Client: The target is a maleate isomerase from Actinomycetes, possibly just one domain of it. Its sequence is: MNRGRVGVIVAPPNPSAEPELTRLLGSRADMHVARFPVRPGLSHADRLEGYNAALYAMTDAFGGLRLNAMVMACSEPRYLLGPDEDREQCADLSEATGVPFASSTLATREALDHARVSDIVLVSPYQPWVTELAERFWKSAGINVTQVVQVRAEHGYSSYAVTPAELISQVELAEPPGDAVLLFTGTGMATLPVLARLTRGNDRTLLTSNLCTAWWALSRATGGHVTLSRVPHRRHTQEQEPRRHTA

My starting design is a 93-residue minibinder: MSDELKEIIKEYKEKIKDALEDMINDGDNEEGFEEVKEIVKEFKDKIADSDHEDDDEAEDVEIQLFFLLFIVKFGLKEGKNDDLRSIIEIYGF

The predicted pose of the binder on its target:
Amino acid sequence: MNRGRVGVIVAPPNPSAEPELTRLLGSRADMHVARFPVRPGLSHADRLEGYNAALYAMTDAFGGLRLNAMVMACSEPRYLLGPDEDREQCADLSEATGVPFASSTLATREALDHARVSDIVLVSPYQPWVTELAERFWKSAGINVTQVVQVRAEHGYSSYAVTPAELISQVELAEPPGDAVLLFTGTGMATLPVLARLTRGNDRTLLTSNLCTAWWALSRATGGHVTLSRVPHRRHTQEQEPRRHTA
Amino acid sequence: MSDELKEIIKEYKEKIKDALEDMINDGDNEEGFEEVKEIVKEFKDKIADSDHEDDDEAEDVEIQLFFLLFIVKFGLKEGKNDDLRSIIEIYGF
Repeated sequence: MNRGRVGVIVAPPNPSAEPELTRLLGSRADMHVARFPVRPGLSHADRLEGYNAALYAMTDAFGGLRLNAMVMACSEPRYLLGPDEDREQCADLSEATGVPFASSTLATREALDHARVSDIVLVSPYQPWVTELAERFWKSAGINVTQVVQVRAEHGYSSYAVTPAELISQVELAEPPGDAVLLFTGTGMATLPVLARLTRGNDRTLLTSNLCTAWWALSRATGGHVTLSRVPHRRHTQEQEPRRHTA
Repeated sequence: MSDELKEIIKEYKEKIKDALEDMINDGDNEEGFEEVKEIVKEFKDKIADSDHEDDDEAEDVEIQLFFLLFIVKFGLKEGKNDDLRSIIEIYGF
């Protein structure tokens, strides 16, 4: 069995990314987690900027552990950057570490591209100013956001506190089209329990940040063959010719 | 887990395995994917119509099948039959 190792970097208060990625990866890959440092007293925006600024150092948190892939299991900080800088930083980190690296937003972009999806309903648990950044992010990435569904926890906007029941109720109230592609943005939401309910009796496709992150990571952790190439399951050693100098 | 639920899970896992093997043999990935998708829908409907709708083990199987469909869909866009055999092995079919 070719069981790879995935390094996962999470925000300190995130209650959902680890449980959901554990369920999705199962026995098919080993998950190793590092948390961003706690920085008390920061505004919301400064905290998000702090996560982005700390990201390069966080890849060192795994030490000498050999990883097949690394993911930043966060969407919110990447919305502050925008899609071009998000992609560029992931590529820089992949090159610097020698390990494929993606944020949850980049993993989601790759899933949308593979599925040939250009239109989404964006389900967002964030404060309106963050949701506006998310909408701009997806539009700048070439994705048409046809509808925005703002979802709230009992005491306000919180991806960490919104429940599956609150997600189901608020999405159904918004009446997205029966063939819509819904993107539940944010690794902090408990979204796996809602998948069956929201696809019952319709042709909807549900994508979540954790689902796309798990897919991206697993495709690089299985078989042990994956680099940054377009062929993630090919065995390099069986099909790679010895390096030779023709001069 | 009840004997009834175990039999339902076993039945649908075998149907999915057979459909994945047919995709490998026939090479018609789009129609094969739609067949797997329909089998998963039938499983969800059978669980929803039964005493098992709120069973944690049934929910876990539904989540795993949803993720399987996701992986099959994106693996099929790469056009690799070896990927499908790896999926069959990884999921324990």

Where does it sit?

Consultant: Mainly, its helix 3 lies against a hydrophobic patch that includes target L24, L211, W215 and L218, bordered by R23, R28 and R200. Every structure and binding effect here is computed rather than measured.

Client: The first step is A48E/K77E/Y91H. Binder A48 grazes target R200, Y91 rests on target R28, and K77 contacts target H114 and A115, near the like-charged R116. Is the variant a predicted improvement?

Consultant: No, it's on par. The pose shifts, E48 forms a salt bridge with R200, H91 stays on R28, and E77 only brushes H114. Gains and losses may cancel, so the start remains the current lead.

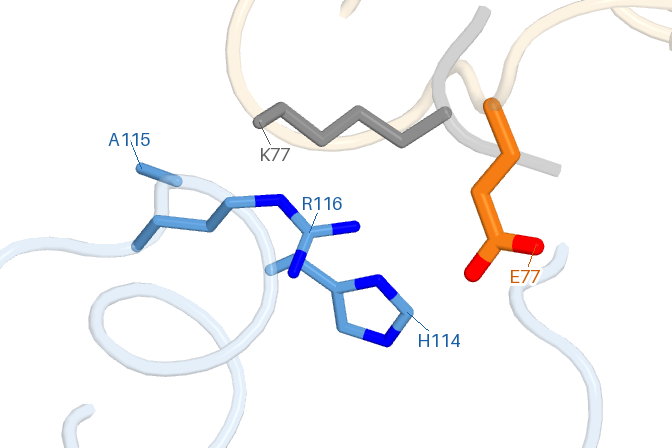
K77E near target H114, A115 and R116, with the old side chain gray, the new one orange and target residues blue. In every panel, a dashed line is a polar contact in that particular model; the discussion ignores those that don't recur across predictions.

Client: Binder I71 just reaches target W215 and L218. How is predicted binding affected by I71F?

Consultant: It isn't, really. The larger ring settles against both and target S219, but that extra contact doesn't displace the current lead.

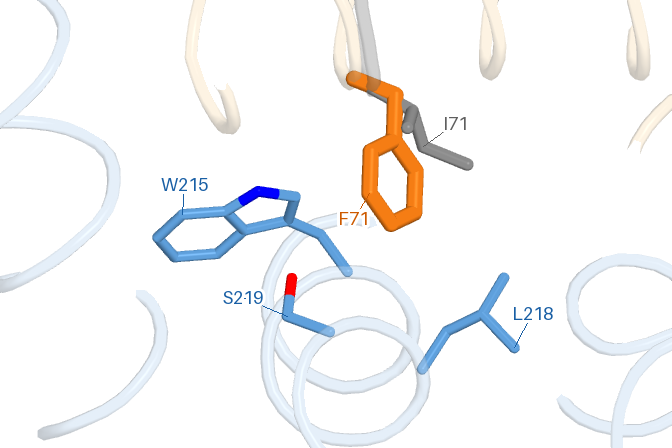
I71F beside target W215, L218 and S219.

Client: I need a binder at least as good as the current lead. Binder I63 sits against target L192. Does I63F clear that bar?

Consultant: No, it's predicted to fall short, and the binder can't be placed reliably. Perhaps this spot accommodates a compact, branched side chain but not a rigid ring.

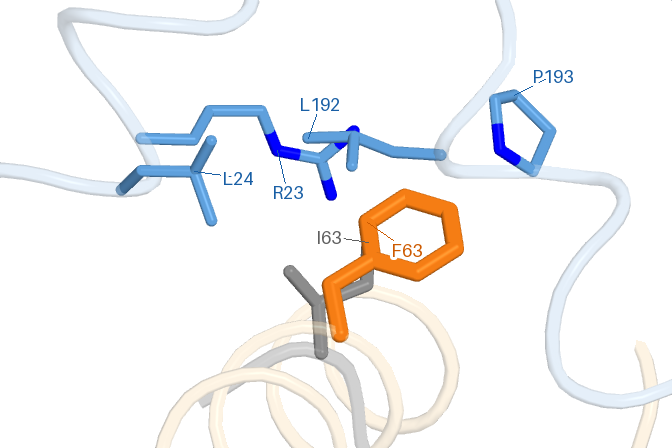
I63F with target R23, L24, L192 and P193.

Client: Binder D60 forms a salt bridge with target R23, E78 grazes target R230, and I90 lies on target R28 and T222. What happens with D60N/E78Q/I90R?

Consultant: Nothing really; predicted binding is roughly unchanged. In a shifted pose, N60 hydrogen-bonds to R23, while Q78 skims target H114 and R90 skims R28. A neutral partner for R23 seems tolerable in this combination. The current lead stays.

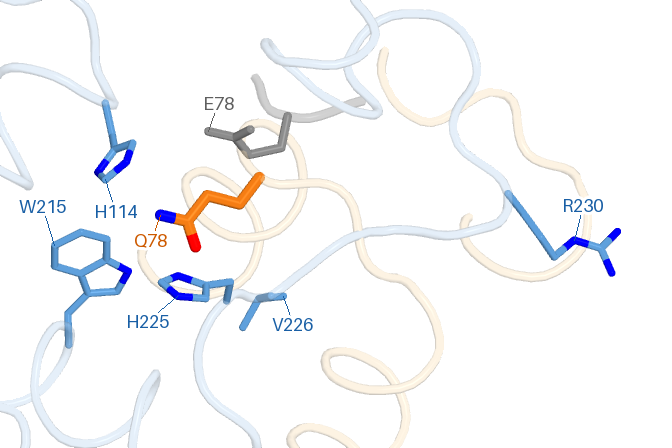
E78Q with target H114, W215, H225, V226 and R230.

Client: Binder F74 covers target A111, H114, A115 and W215, with E78 still grazing target R230 and Y91 on target R28. Is F74T/E78Q/Y91F an improvement?

Consultant: Yes, a predicted improvement, and it becomes the current lead. T74 keeps H114 and A115, Q78 has no lasting contact, and F91 stays on R28. As the pose moves, binder E59 gains a salt bridge to target R23 and binder F70 leaves target C212. The smaller threonine may let the helix seat better, though no edit is isolated.

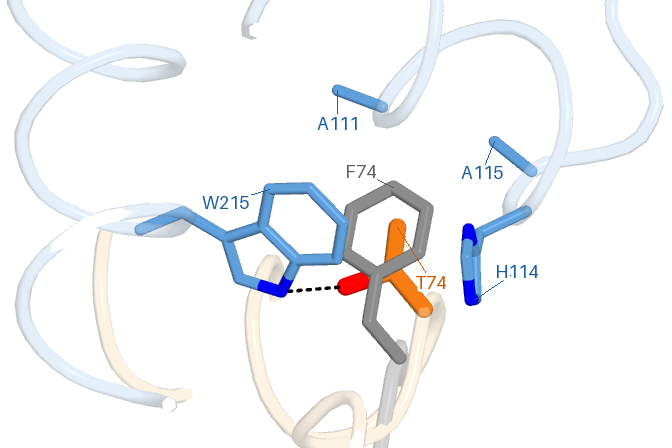
F74T beside target A111, H114, A115 and W215.

Client: Binder L76 has no persistent contact with the target. How is binding affected by L76H?

Consultant: Negatively, in the prediction. H76 makes no lasting contact either, yet binder F66 loses target T199. The effect looks indirect; leucine may help hold the binder's helices in position.

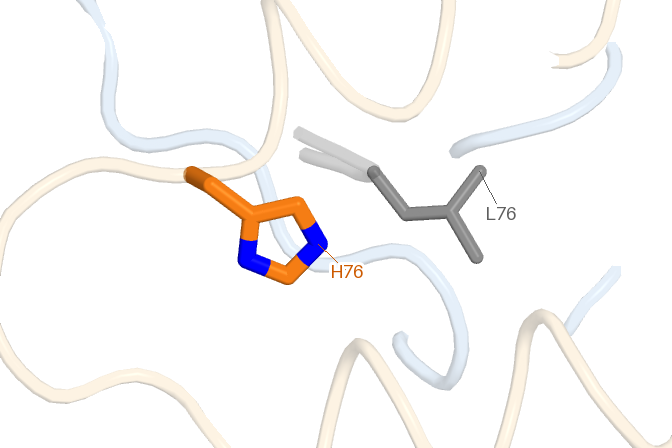
L76H, with the old binder laid onto the new pose and no target residue close enough to draw.

Client: Binder I63 touches target L192, F70 lies against target A111, L207, L211 and W215, and I71 brushes target W215 and L218. Does I63K/F70Y/I71Y at least match the current lead?

Consultant: No, it's predicted to fall far short, with no trustworthy pose. A charge and two hydroxyls could be costly to bury against such a nonpolar surface, but their effects can't be separated.

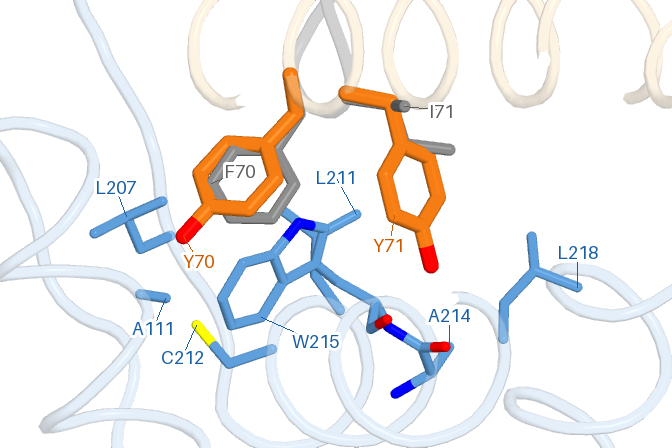
F70Y and I71Y, laid onto the earlier design's pose, with target A111, L207, L211, C212, A214, W215 and L218.

Client: Binder K44 hydrogen-bonds to target T199, F66 contacts target L195, T199, L206 and L211, and L76 is off the interface. What happens with K44S/F66P/L76I?

Consultant: Predicted binding gets weaker. S44 only grazes target R200, P66 keeps just L195, and I76 stays out of contact. The shifted pose adds salt bridges from binder K41 and D45 to target D203 and R200, and seats binder I71 on target W215. However, binder Q64 loses target R23 and F91 loses target R28. Proline lacks a backbone hydrogen-bond donor and may distort helix 3, though the other edits could contribute.

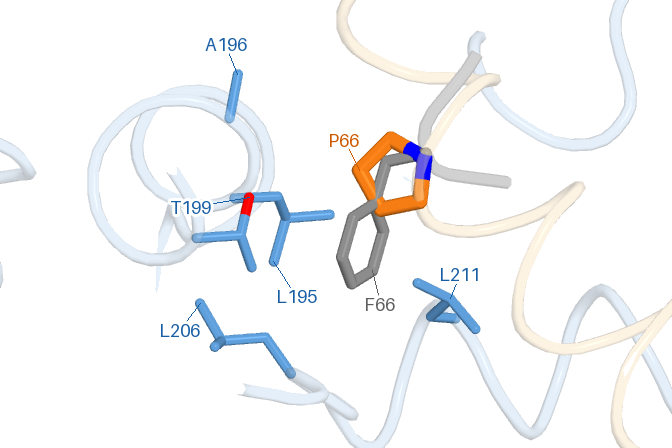
F66P with target L195, A196, T199, L206 and L211.

Client: Binder Q64 hydrogen-bonds to target R28 and the R23 backbone. F67 nestles among target L24, L211, A214, W215 and L218, and T74 touches target H114 and A115. Is Q64L/F67W/T74S an improvement?

Consultant: No, it's a large predicted step backward, leaving the placement uncertain. Leucine's side chain can't make those hydrogen bonds, tryptophan may overfill the pocket, and serine offers less surface. Any of these could matter.

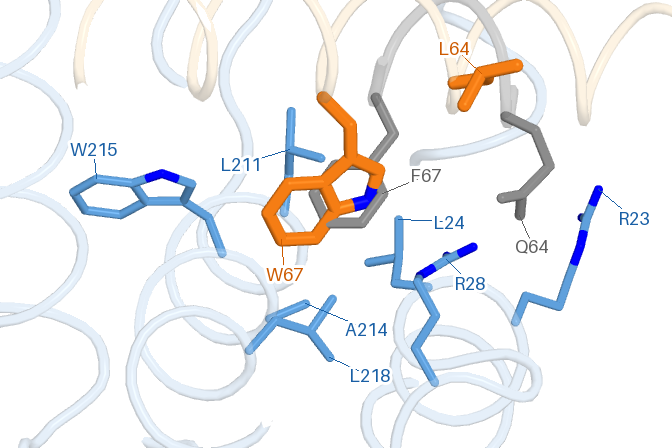
F67W and Q64L with target R23, L24, R28, L211, A214, W215 and L218.

Client: Binder E62 touches target A196 and pairs with R200, F67 occupies that same pocket, and G75 has no regular contact. How is binding affected by E62W/F67I/G75V?

Consultant: Very negatively, by prediction, and no dependable pose emerges. Tryptophan can't keep the salt bridge, isoleucine may underfill the pocket, and valine adds bulk where there was none. The cause isn't isolated.

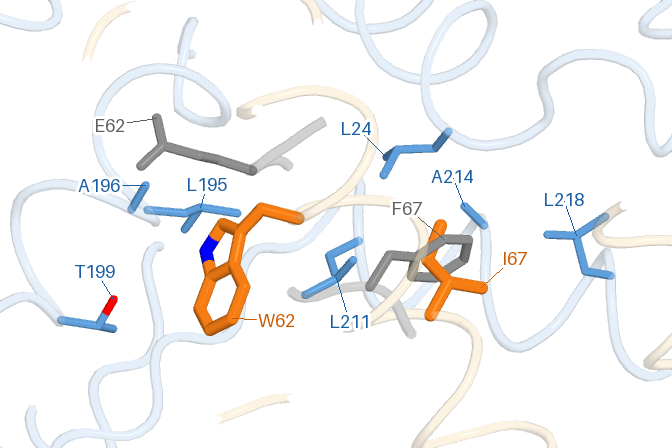
F67I and E62W with target L24, L195, A196, T199, L211, A214 and L218.

Client: Binder F66 lies on target L195, T199, L206 and L211, N81 is off the interface, and E89 touches target M1. Does F66K/N81H/E89K hold level with the current lead or better?

Consultant: No, it's expected to fall far short, and the complex can't be modelled with confidence. Lysine among leucines is a plausible cause, as is the charge reversal at 89 near an arginine-bordered site.

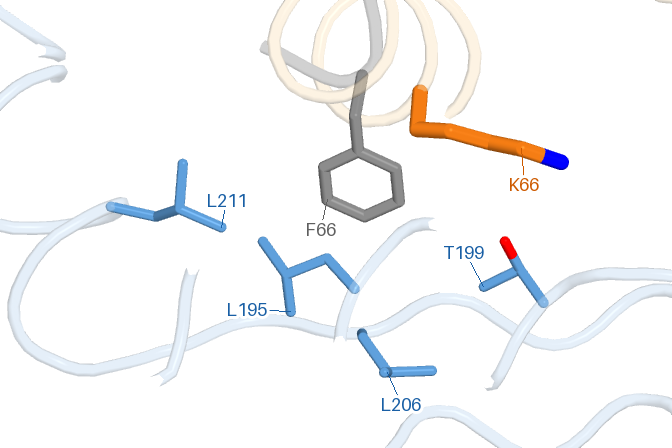
F66K beside target L195, T199, L206 and L211.

Client: Binder L76 still has no target partner. What happens if we go with L76S?

Consultant: Modelled binding gets weaker. S76 also stays off the target, while the pose shifts and binder K44 meets target A196. Contacts don't explain the loss, but like the histidine result, it suggests a structural role for leucine.

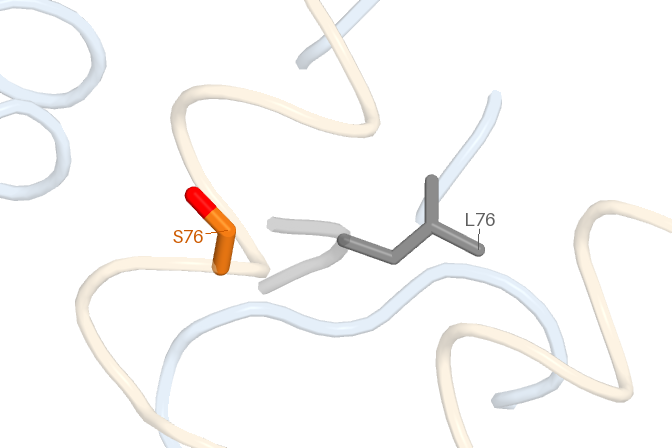
L76S, with the old binder laid onto the new pose and no target residue near enough to show.

Client: Take binder F66 again, against target L195, T199, L206 and L211. Is F66I an improvement over the current lead?

Consultant: Yes, it's a predicted improvement and takes over as the current lead. I66 touches only L195 in a shifted pose, so added contact isn't the explanation. Perhaps a smaller hydrophobic residue lets the helix settle, without proline's backbone strain or lysine's charge.

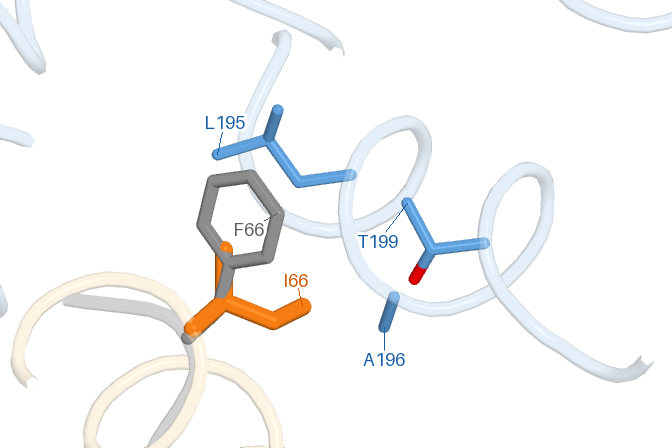
F66I, with the old binder laid onto the new pose, beside target L195, A196 and T199.

Client: Binder E59 forms a salt bridge with target R23 and leans on P193. How is binding affected by E59N?

Consultant: Negatively, according to the prediction. N59 holds neither partner, the pose shifts, and binder T74 loses target A115. Glutamate's charge and reach probably help anchor this end of the helix.

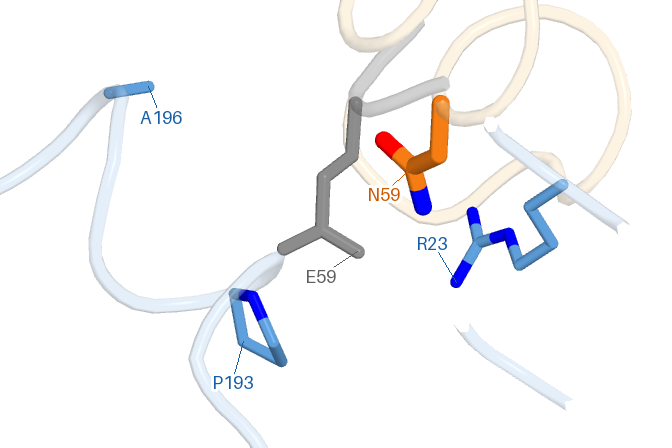
E59N near target R23, P193 and A196.

Client: Binder F67 contacts target L24, L211, A214, W215 and L218, I87 has no settled partner, and F91 rests on target R28. Is F67I/I87Q/F91Y at least as good as the current lead?

Consultant: No, it's predicted to be far worse. I67 retains only L24 and L211, Q87 grazes target W215 and S219, and Y91 moves to L218. In the shifted pose, binder Q64 loses its hydrogen bonds to target R23 and R28, and T74 its bond to W215. An underfilled pocket may be responsible, although F67 never changes alone.

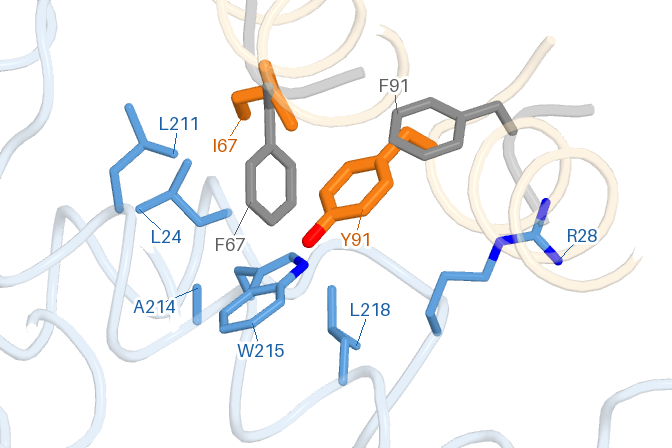
F67I and F91Y with target L24, R28, L211, A214, W215 and L218.

Client: Binder G79, N81 and D82 make no sustained target contact. What happens with G79D/N81L/D82M?

Consultant: Nothing really; computed binding stays about level, so the current lead stands. D79 and M82 remain off the target, L81 brushes target H114, and binder K44 settles against target T199 and R200. These peripheral positions appear tolerant.

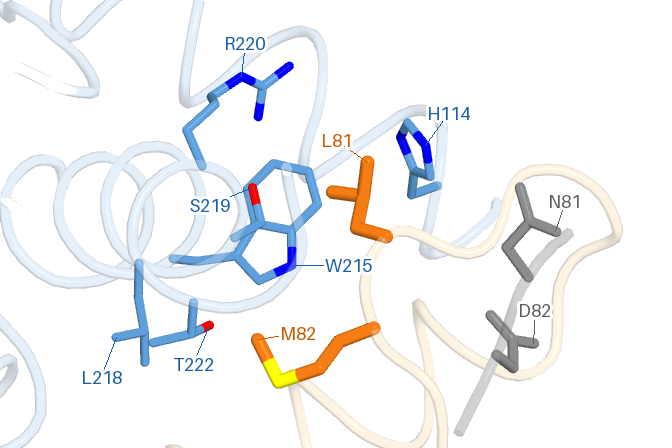
D82M and N81L, with the old binder laid onto the new pose, near target H114, W215, L218, S219, R220 and T222.

Client: Binder E53 now has no stable contact, and I71 skims target W215 and L218. I90 touches target M1, R28 and T222, with a backbone hydrogen bond to R28. Is E53D/I71F/I90L an improvement?

Consultant: Yes, a predicted improvement, making it the current lead. D53 stays unengaged, F71 lies against W215, L218 and target V226, and L90 trades M1 for L218 while keeping the rest. As the pose shifts, binder K41 meets target G201, K73 replaces K77 on target A115, and K77 forms a salt bridge with target D113. Fuller coverage around L218 may help, but I71F alone was neutral in the starting design, so credit stays with the combination.

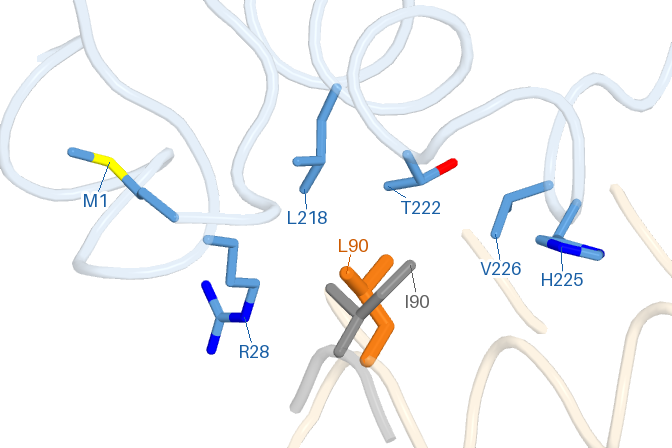
I90L with target M1, R28, L218, T222, H225 and V226.

Client: Which design is best overall?

Consultant: That one, carrying E53D/F66I/I71F/F74T/E78Q/I90L/Y91F. It has a confidently modelled interface and is predicted to bind far better than the start. Its sequence is: MSDELKEIIKEYKEKIKDALEDMINDGDNEEGFEEVKEIVKEFKDKIADSDHDDDDEAEDVEIQLIFLLFFVKTGLKQGKNDDLRSIIELFGF

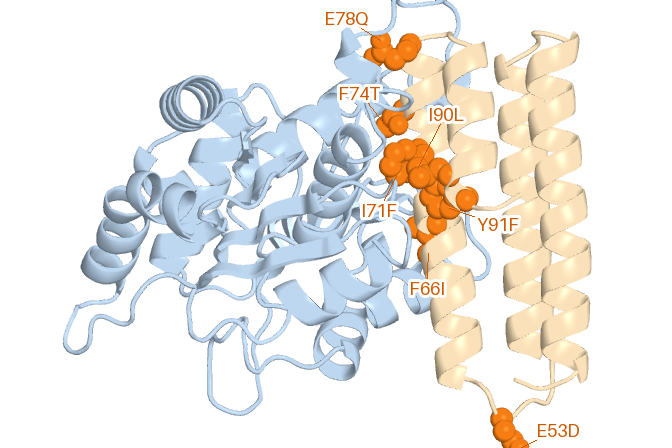
The final complex, with the target pale blue, the binder pale orange and side chains that differ from the start as orange spheres.

Client: So what does this target want from a binder?

Consultant: The predictions favor a hydrophobic face on helix 3 with carefully sized side chains. Binder F67 fills the pocket between target L24 and L218, while F70 and F71 flank target W215. Isoleucine suits binder positions 63 and 66, against target L192 and L195, better than phenylalanine does. Small T74 beside target H114 and L90 and F91 against target R28 belong to favored combinations.

Around that face, they favor polar partners: binder E59 for target R23 most clearly, with the final model also pairing binder D60 with R23, E62 with target R200, Q64 with target R28, K44 with target T199 and K77 with target D113.

They argue against removing the acid at binder 59 or replacing L76, even though it sits off the interface. On evidence from combined edits only, they also disfavor resizing F67, putting proline in helix 3, and adding charges or hydroxyls to the middle of the hydrophobic face.